# Reading a nanobody's interface with a CHRD domain protein

The target is a CHRD domain-containing protein from an unclassified Novosphingobium, and the sequence here may be just one domain of it.

Target: MRKIIPTLAAAAFVLIAPHAQAKPVTLTAALTGPAETGGGDADGTGGFKAEADDETGDFCFTLWAENTTKPTMAHVHEGAAGADGKPVATLEVTGKDSDSCIAMEPELVKKIIAAPQDYYVNVHTVDFPKGAVRGQLEVK

The site combines strands, which carry Met73, His75, His77, His124 and the stretch from Lys86 to Thr90, with loops carrying Asp84, Pro129 and Lys130. The binder is a nanobody, numbered sequentially rather than by an antibody scheme.

Starting design: QVQLQESGGGLVQAGGSLRLSCAASGSIVSLYDITWYRQAPGKQREWVATMYPHGVADYASSVEGRFTLSRDNAKNTVYLQMNSLKPEDTAVYYCNLLRQVTQYWGQGTQVTVSS

Co-folded model of the target and the binder:
Amino acid sequence: MRKIIPTLAAAAFVLIAPHAQAKPVTLTAALTGPAETGGGDADGTGGFKAEADDETGDFCFTLWAENTTKPTMAHVHEGAAGADGKPVATLEVTGKDSDSCIAMEPELVKKIIAAPQDYYVNVHTVDFPKGAVRGQLEVK
Amino acid sequence: QVQLQESGGGLVQAGGSLRLSCAASGSIVSLYDITWYRQAPGKQREWVATMYPHGVADYASSVEGRFTLSRDNAKNTVYLQMNSLKPEDTAVYYCNLLRQVTQYWGQGTQVTVSS
Repeated sequence: MRKIIPTLAAAAFVLIAPHAQAKPVTLTAALTGPAETGGGDADGTGGFKAEADDETGDFCFTLWAENTTKPTMAHVHEGAAGADGKPVATLEVTGKDSDSCIAMEPELVKKIIAAPQDYYVNVHTVDFPKGAVRGQLEVK
Repeated sequence: QVQLQESGGGLVQAGGSLRLSCAASGSIVSLYDITWYRQAPGKQREWVATMYPHGVADYASSVEGRFTLSRDNAKNTVYLQMNSLKPEDTAVYYCNLLRQVTQYWGQGTQVTVSS
């Protein structure tokens, strides 16, 4: 009596795990002159929108100002509303229709996303060298 | 590579003055934000003041009116004039340069204000 043992061919199951890509977090700010602590450009306005990746530090943004003189520089600062704080990044003022990307430290991006209200964006002008318009960050 | 060297720290009685210097390698103090921080024993590093490229300064509220930033581009140096010093100003003072998102640190200089 021959016992036929069926050999089960183990199919190698290649698990194609989906690559979990970190979704960028959208950060926004509405910039106004009165938001500047010593006074800003009273008629000045602006806007900021960024896509921030807390795994890579990629930080791609649009930043603009209106009803101001020509921007001279811009920053992300660490500071609550009504307080001044340290600059943590230098930003280009791109205008409404352009963007720019910078590579932040991932740990800084995580801090910003965790407590966006503790960070602000501002734009400086010759007339308002400490800041013309400012807005606190919000996660959307 | 950016190198920063602080100097001018020391021991001073309350109400006195000191001037700190931050000398940078190369001609870069007019190109980037130069920031002073301080760290007292057992405390977190605290922002003190920032000099922007266009020569305007911002100050923490605890030092505004008492401390003044200035810059000498020919010497590639930023100065922190500290007046009306208080014992609470006792700390190691660090110079920092922000190049877009990259920070460079000096080694620190000790300031001690005796009561």

All structures and changes in binding here come from computation, not experiment. Each mutant is built on, and compared with, the current lead, meaning the best design so far.

## The CDR3 loop

Q: The binder's Arg99 makes no lasting contact with the target. What does R99A do?

A: The mutant ranks higher and becomes the current lead. Ala99 makes no lasting contact either, while the binder's Asp33 loses touch with target Pro87, and its Tyr52 with target His77. These contacts do not explain the gain.

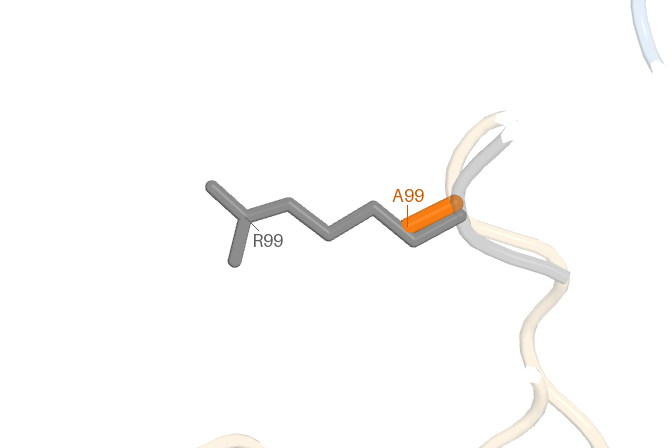
R99A, with no target residue near enough to draw; close-ups show old side chains in gray, new ones in orange and target residues in blue. In every panel, a dashed line is a polar contact in that particular model; only those that persist from model to model count as bonds in the text.

## Facing the target's histidines

Q: Tyr52, in the binder's CDR2, rests against target Met73, His75 and His124. How does Y52H fare?

A: It is predicted to bind much worse, and no reliable placement on the target emerges. Histidine's smaller, more polar ring probably covers this patch less well.

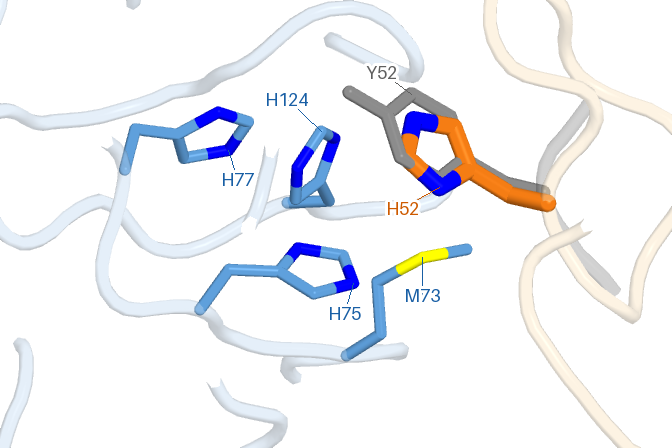
Y52H beside target Met73, His75, His77 and His124.

Q: Asp33, in the binder's CDR1, lies against target His75 and hydrogen-bonds to it. What about D33A?

A: Predicted affinity is far lower, and the binding mode becomes uncertain. Alanine's side chain cannot hydrogen-bond, which suggests that the link to His75 helps anchor the nanobody.

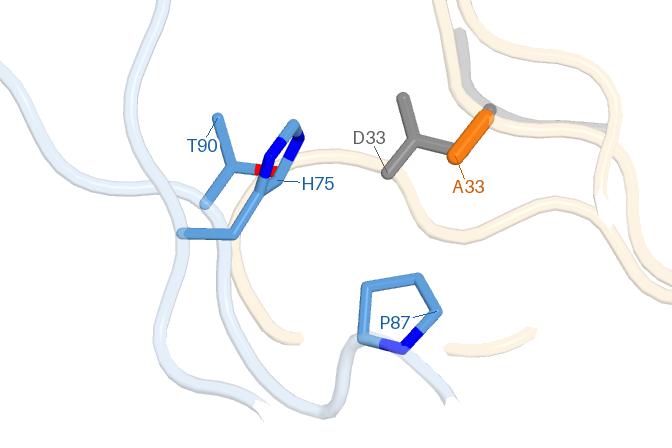
D33A with target His75, Pro87 and Thr90.

Q: Y52G removes the binder side chain that covers target Met73, His75 and His124. What follows?

A: The mutant falls far behind in the prediction, with no dependable docked arrangement. Glycine likely leaves a gap where the ring sat, and may also loosen the loop.

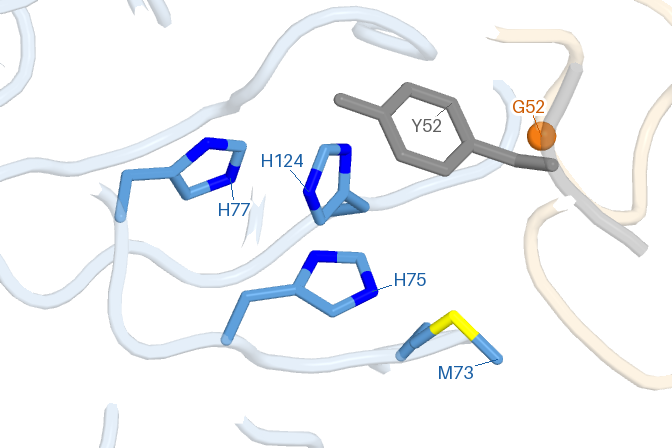
Y52G with target Met73, His75, His77 and His124.

## The CDR2 edge near target Lys130

Q: The binder's Ala57 only grazes target Lys130. What happens with A57H?

A: It ranks far lower. His57 grazes Lys130 just as alanine does, so the contacts offer no explanation.

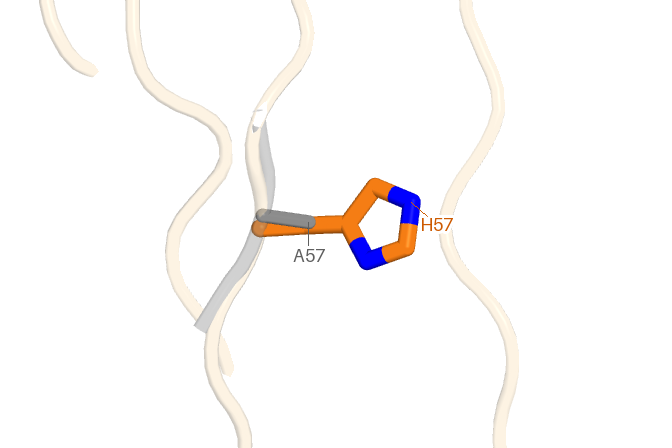
A57H, with no target residue close enough to show.

Q: And A57L, which puts a hydrophobic side chain at that same glancing contact with target Lys130?

A: This too is greatly inferior by the score. Leu57 still only brushes Lys130, and the binder's Asp33 loses its close packing with target His75. Since polar and nonpolar replacements both suffer, extra bulk may disturb the nanobody's own shape.

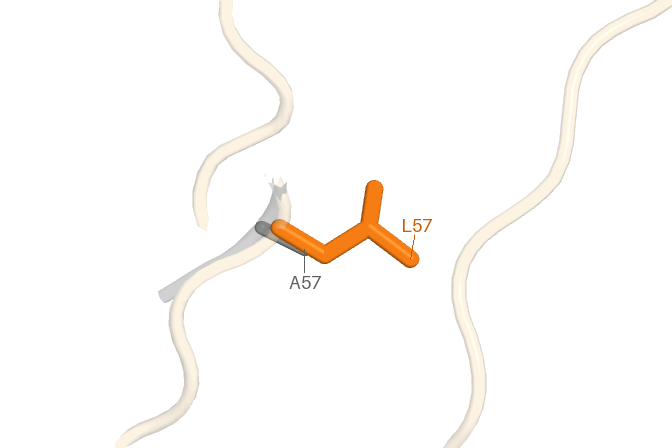
A57L, with no target residue within drawing range.

## CDR3 along the target strand

Q: The binder's Leu98 nestles against target Pro87, Val88 and Ala89. What is the effect of L98G?

A: Predicted binding is much worse, and the complex cannot be modelled with confidence. Glycine presumably leaves this nonpolar stretch uncovered.

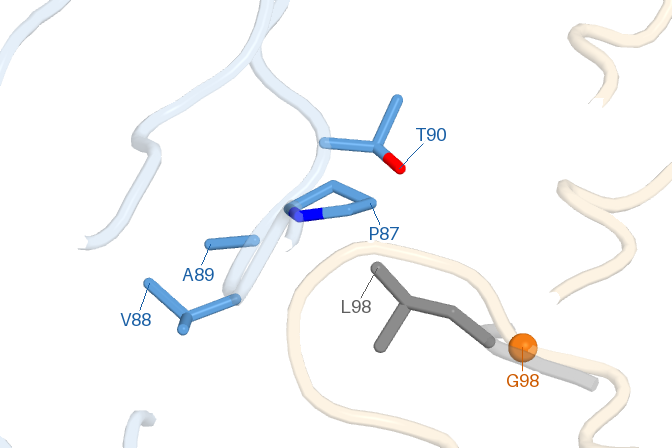
L98G, laid onto the earlier design's pose, with target Pro87, Val88, Ala89 and Thr90.

Q: L98I offers the same target residues, Pro87 to Ala89, an isomer of leucine. How does it compare?

A: It comes out far behind in the prediction, again without a trustworthy placement. Isoleucine is similarly hydrophobic but branches closer to the backbone, so shape appears to matter.

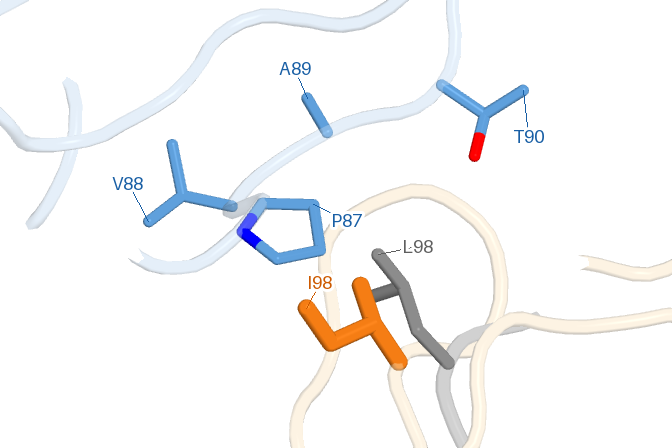
L98I against target Pro87, Val88, Ala89 and Thr90.

Q: The binder's Gln100 shares a backbone-to-backbone hydrogen bond with target Thr90 and leans on target Ile102. What does Q100F change?

A: The mutant ranks lower. Phe100 keeps both interactions and adds packing against Thr90, so more contact need not mean better predicted binding. The cause of the drop is unclear.

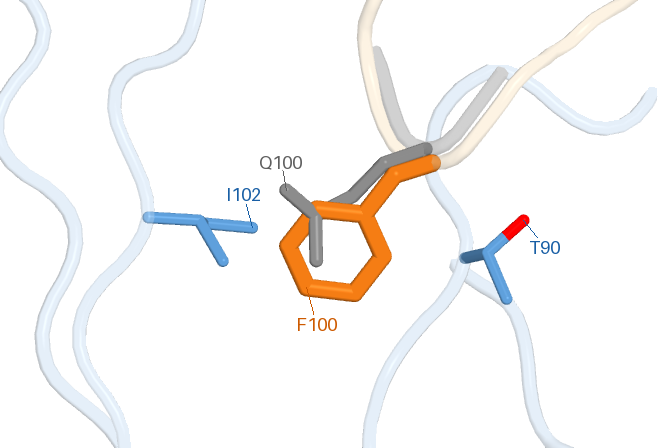
Q100F next to target Thr90 and Ile102.

Q: L98F places an aromatic ring where the binder's leucine meets target Pro87, Val88 and Ala89. Where does it rank?

A: Far lower, with no clear way of docking. Taken with glycine and isoleucine, this suggests a spot that suits leucine's particular size and shape.

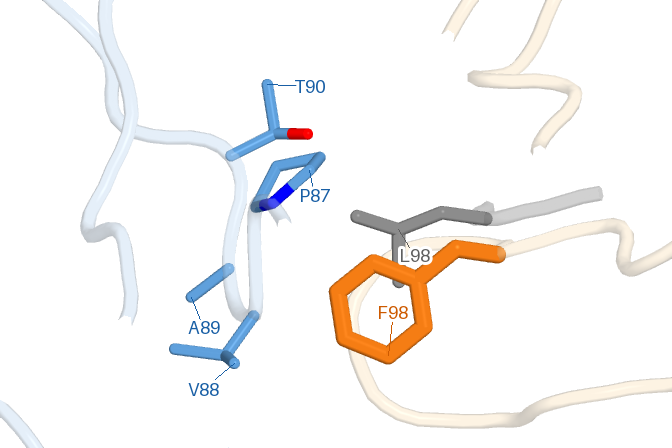
L98F with target Pro87, Val88, Ala89 and Thr90.

## The histidine patch and its surroundings

Q: The binder's Tyr52 contacts target Met73, His75 and His124, while its Ile34 and Thr102 have no consistent target partners. How do I34M, Y52F and T102V fare together?

A: The mutant is superior by the score, and all three mutations pass into the current lead. Phe52 keeps tyrosine's contacts and also reaches target His77, while Met34 and Val102 still lack partners. The binder's Asp33 regains target Pro87, and its Asp58 now touches target Asp84. The tyrosine hydroxyl seems dispensable, but no single mutation can take the credit.

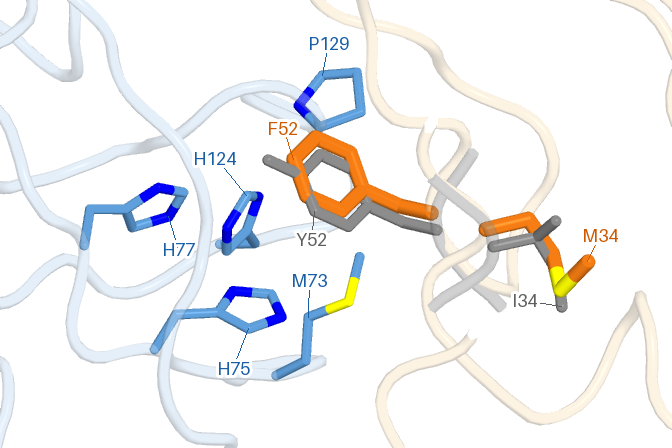
Y52F and I34M with target Met73, His75, His77, His124 and Pro129.

Q: In the binder, Asp33 bonds to target His75 and touches Pro87, Phe52 covers target Met73 and the histidines, and Ala57 skims target Lys130. What comes of combining D33E, F52H and A57F?

A: Predicted affinity is much lower, and the nanobody's position is unresolved. Histidine at 52 and bulk at 57 have each been costly alone, so this says little about glutamate at 33.

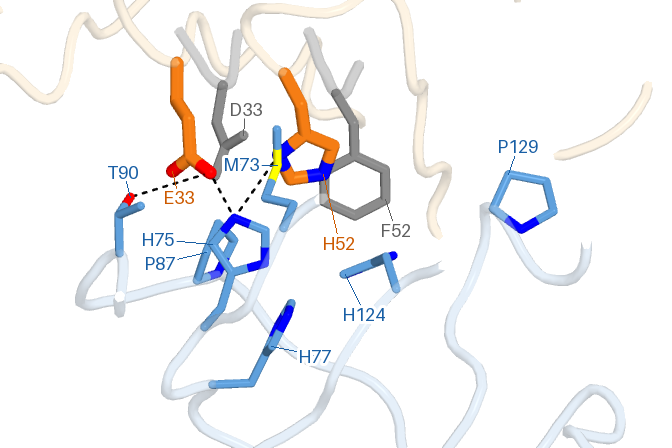
F52H and D33E with target Met73, His75, His77, Pro87, Thr90, His124 and Pro129.

Q: In the current lead, His54 makes only faint contact with target Thr72 and Met73. What does H54N bring?

A: It is predicted to bind better and becomes the current lead. Asn54 sits against Met73 and hydrogen-bonds to the backbone of target Pro129. The binder's Ala57 gains a backbone hydrogen bond to target Lys130, and its Asp58 stops packing against the like-charged target Asp84. The compact amide plausibly lets CDR2 settle against the target loop.

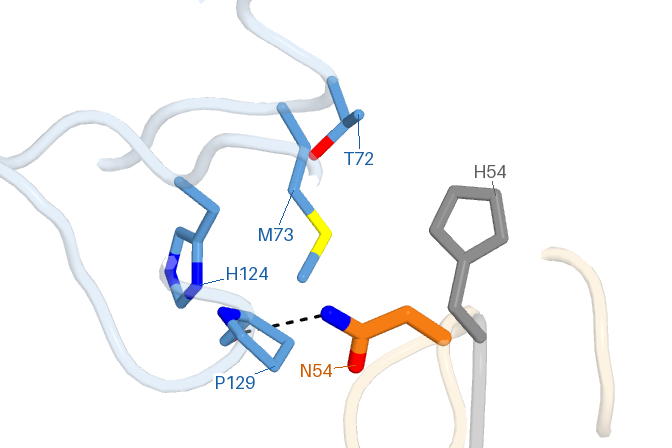
H54N with target Thr72, Met73, His124 and Pro129.

Q: D33S puts a shorter, neutral side chain where the binder's aspartate bonds to target His75 and touches Pro87. What is the result?

A: The mutant ranks much lower. Ser33 scarcely reaches either residue, and its bond to His75 is gone. Also lost are the binder's hydrogen bonds from Asn54 and Ala57 to the target loop, and Gln100's contact with target Ile102. As with alanine, aspartate's reach or charge is probably missed.

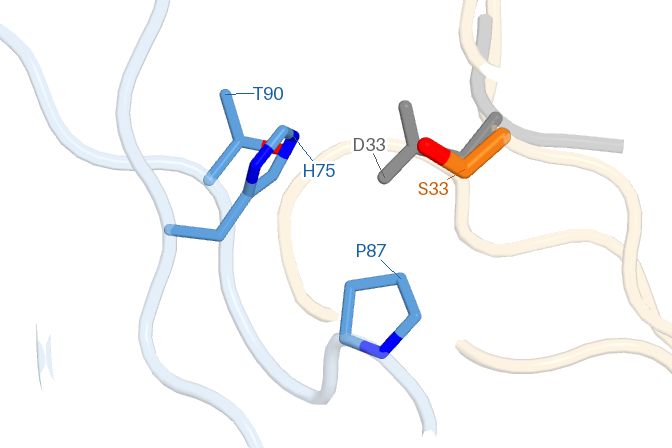
D33S near target His75, Pro87 and Thr90.

## Across CDR2 and CDR3

Q: The binder's Thr50 touches target Pro87, its Asn54 engages target Met73 and Pro129, and its Gln100 meets target Thr90 and Ile102. How do T50L, N54Y and Q100F perform together?

A: They finish far behind in the prediction. Leu50 retains Pro87, and Tyr54 retains Met73 but lacks the Pro129 hydrogen bond. Phe100 keeps its backbone bond and presses on Thr90 instead of Ile102, while the binder's Phe52 loses target Met73 and His77. Larger side chains may unseat CDR2, though Q100F already ranks lower alone and the blame cannot be divided.

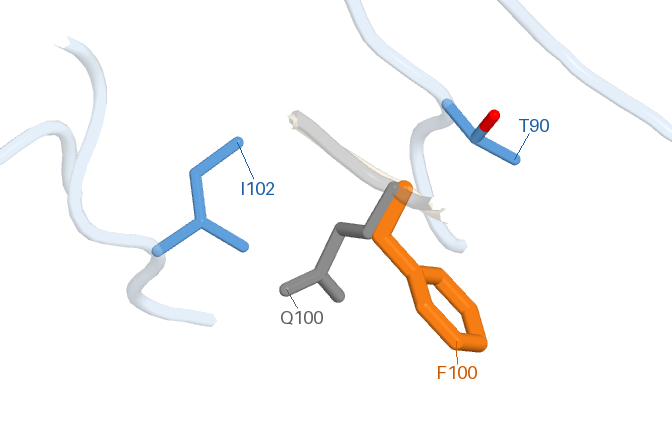
Q100F with target Thr90 and Ile102.

## What the target wants

The best design carries I34M, Y52F, H54N, R99A and T102V. It ranks far higher than the start, and its interface is predicted with confidence.

Final design: QVQLQESGGGLVQAGGSLRLSCAASGSIVSLYDMTWYRQAPGKQREWVATMFPNGVADYASSVEGRFTLSRDNAKNTVYLQMNSLKPEDTAVYYCNLLAQVVQYWGQGTQVTVSS

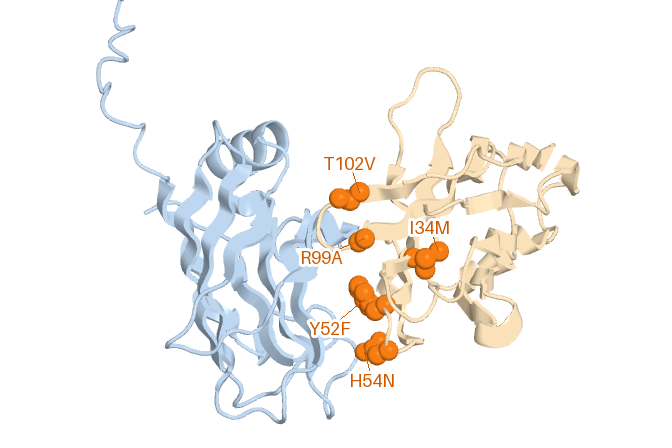
The final complex, with the target pale blue, the binder pale orange and side chains that differ from the start as orange spheres.

The predictions favor a binder with aspartate at 33 to hydrogen-bond target His75, a phenylalanine or tyrosine ring at 52 over target Met73 and the histidines, and leucine at 98 against target Pro87 to Ala89. Around these, they favor asparagine at 54 to reach the target's Pro129 backbone, a small alanine at 57, alanine over arginine at 99, and glutamine over phenylalanine at 100, where the backbone pairs with target Thr90. The binder's framework residues Tyr37 and Trp47 also rest on target Lys86, though neither is tested.

The predictions argue against alanine or serine at 33, histidine or glycine at 52, bulk at 57, and replacing Leu98 even with a similar hydrophobic residue.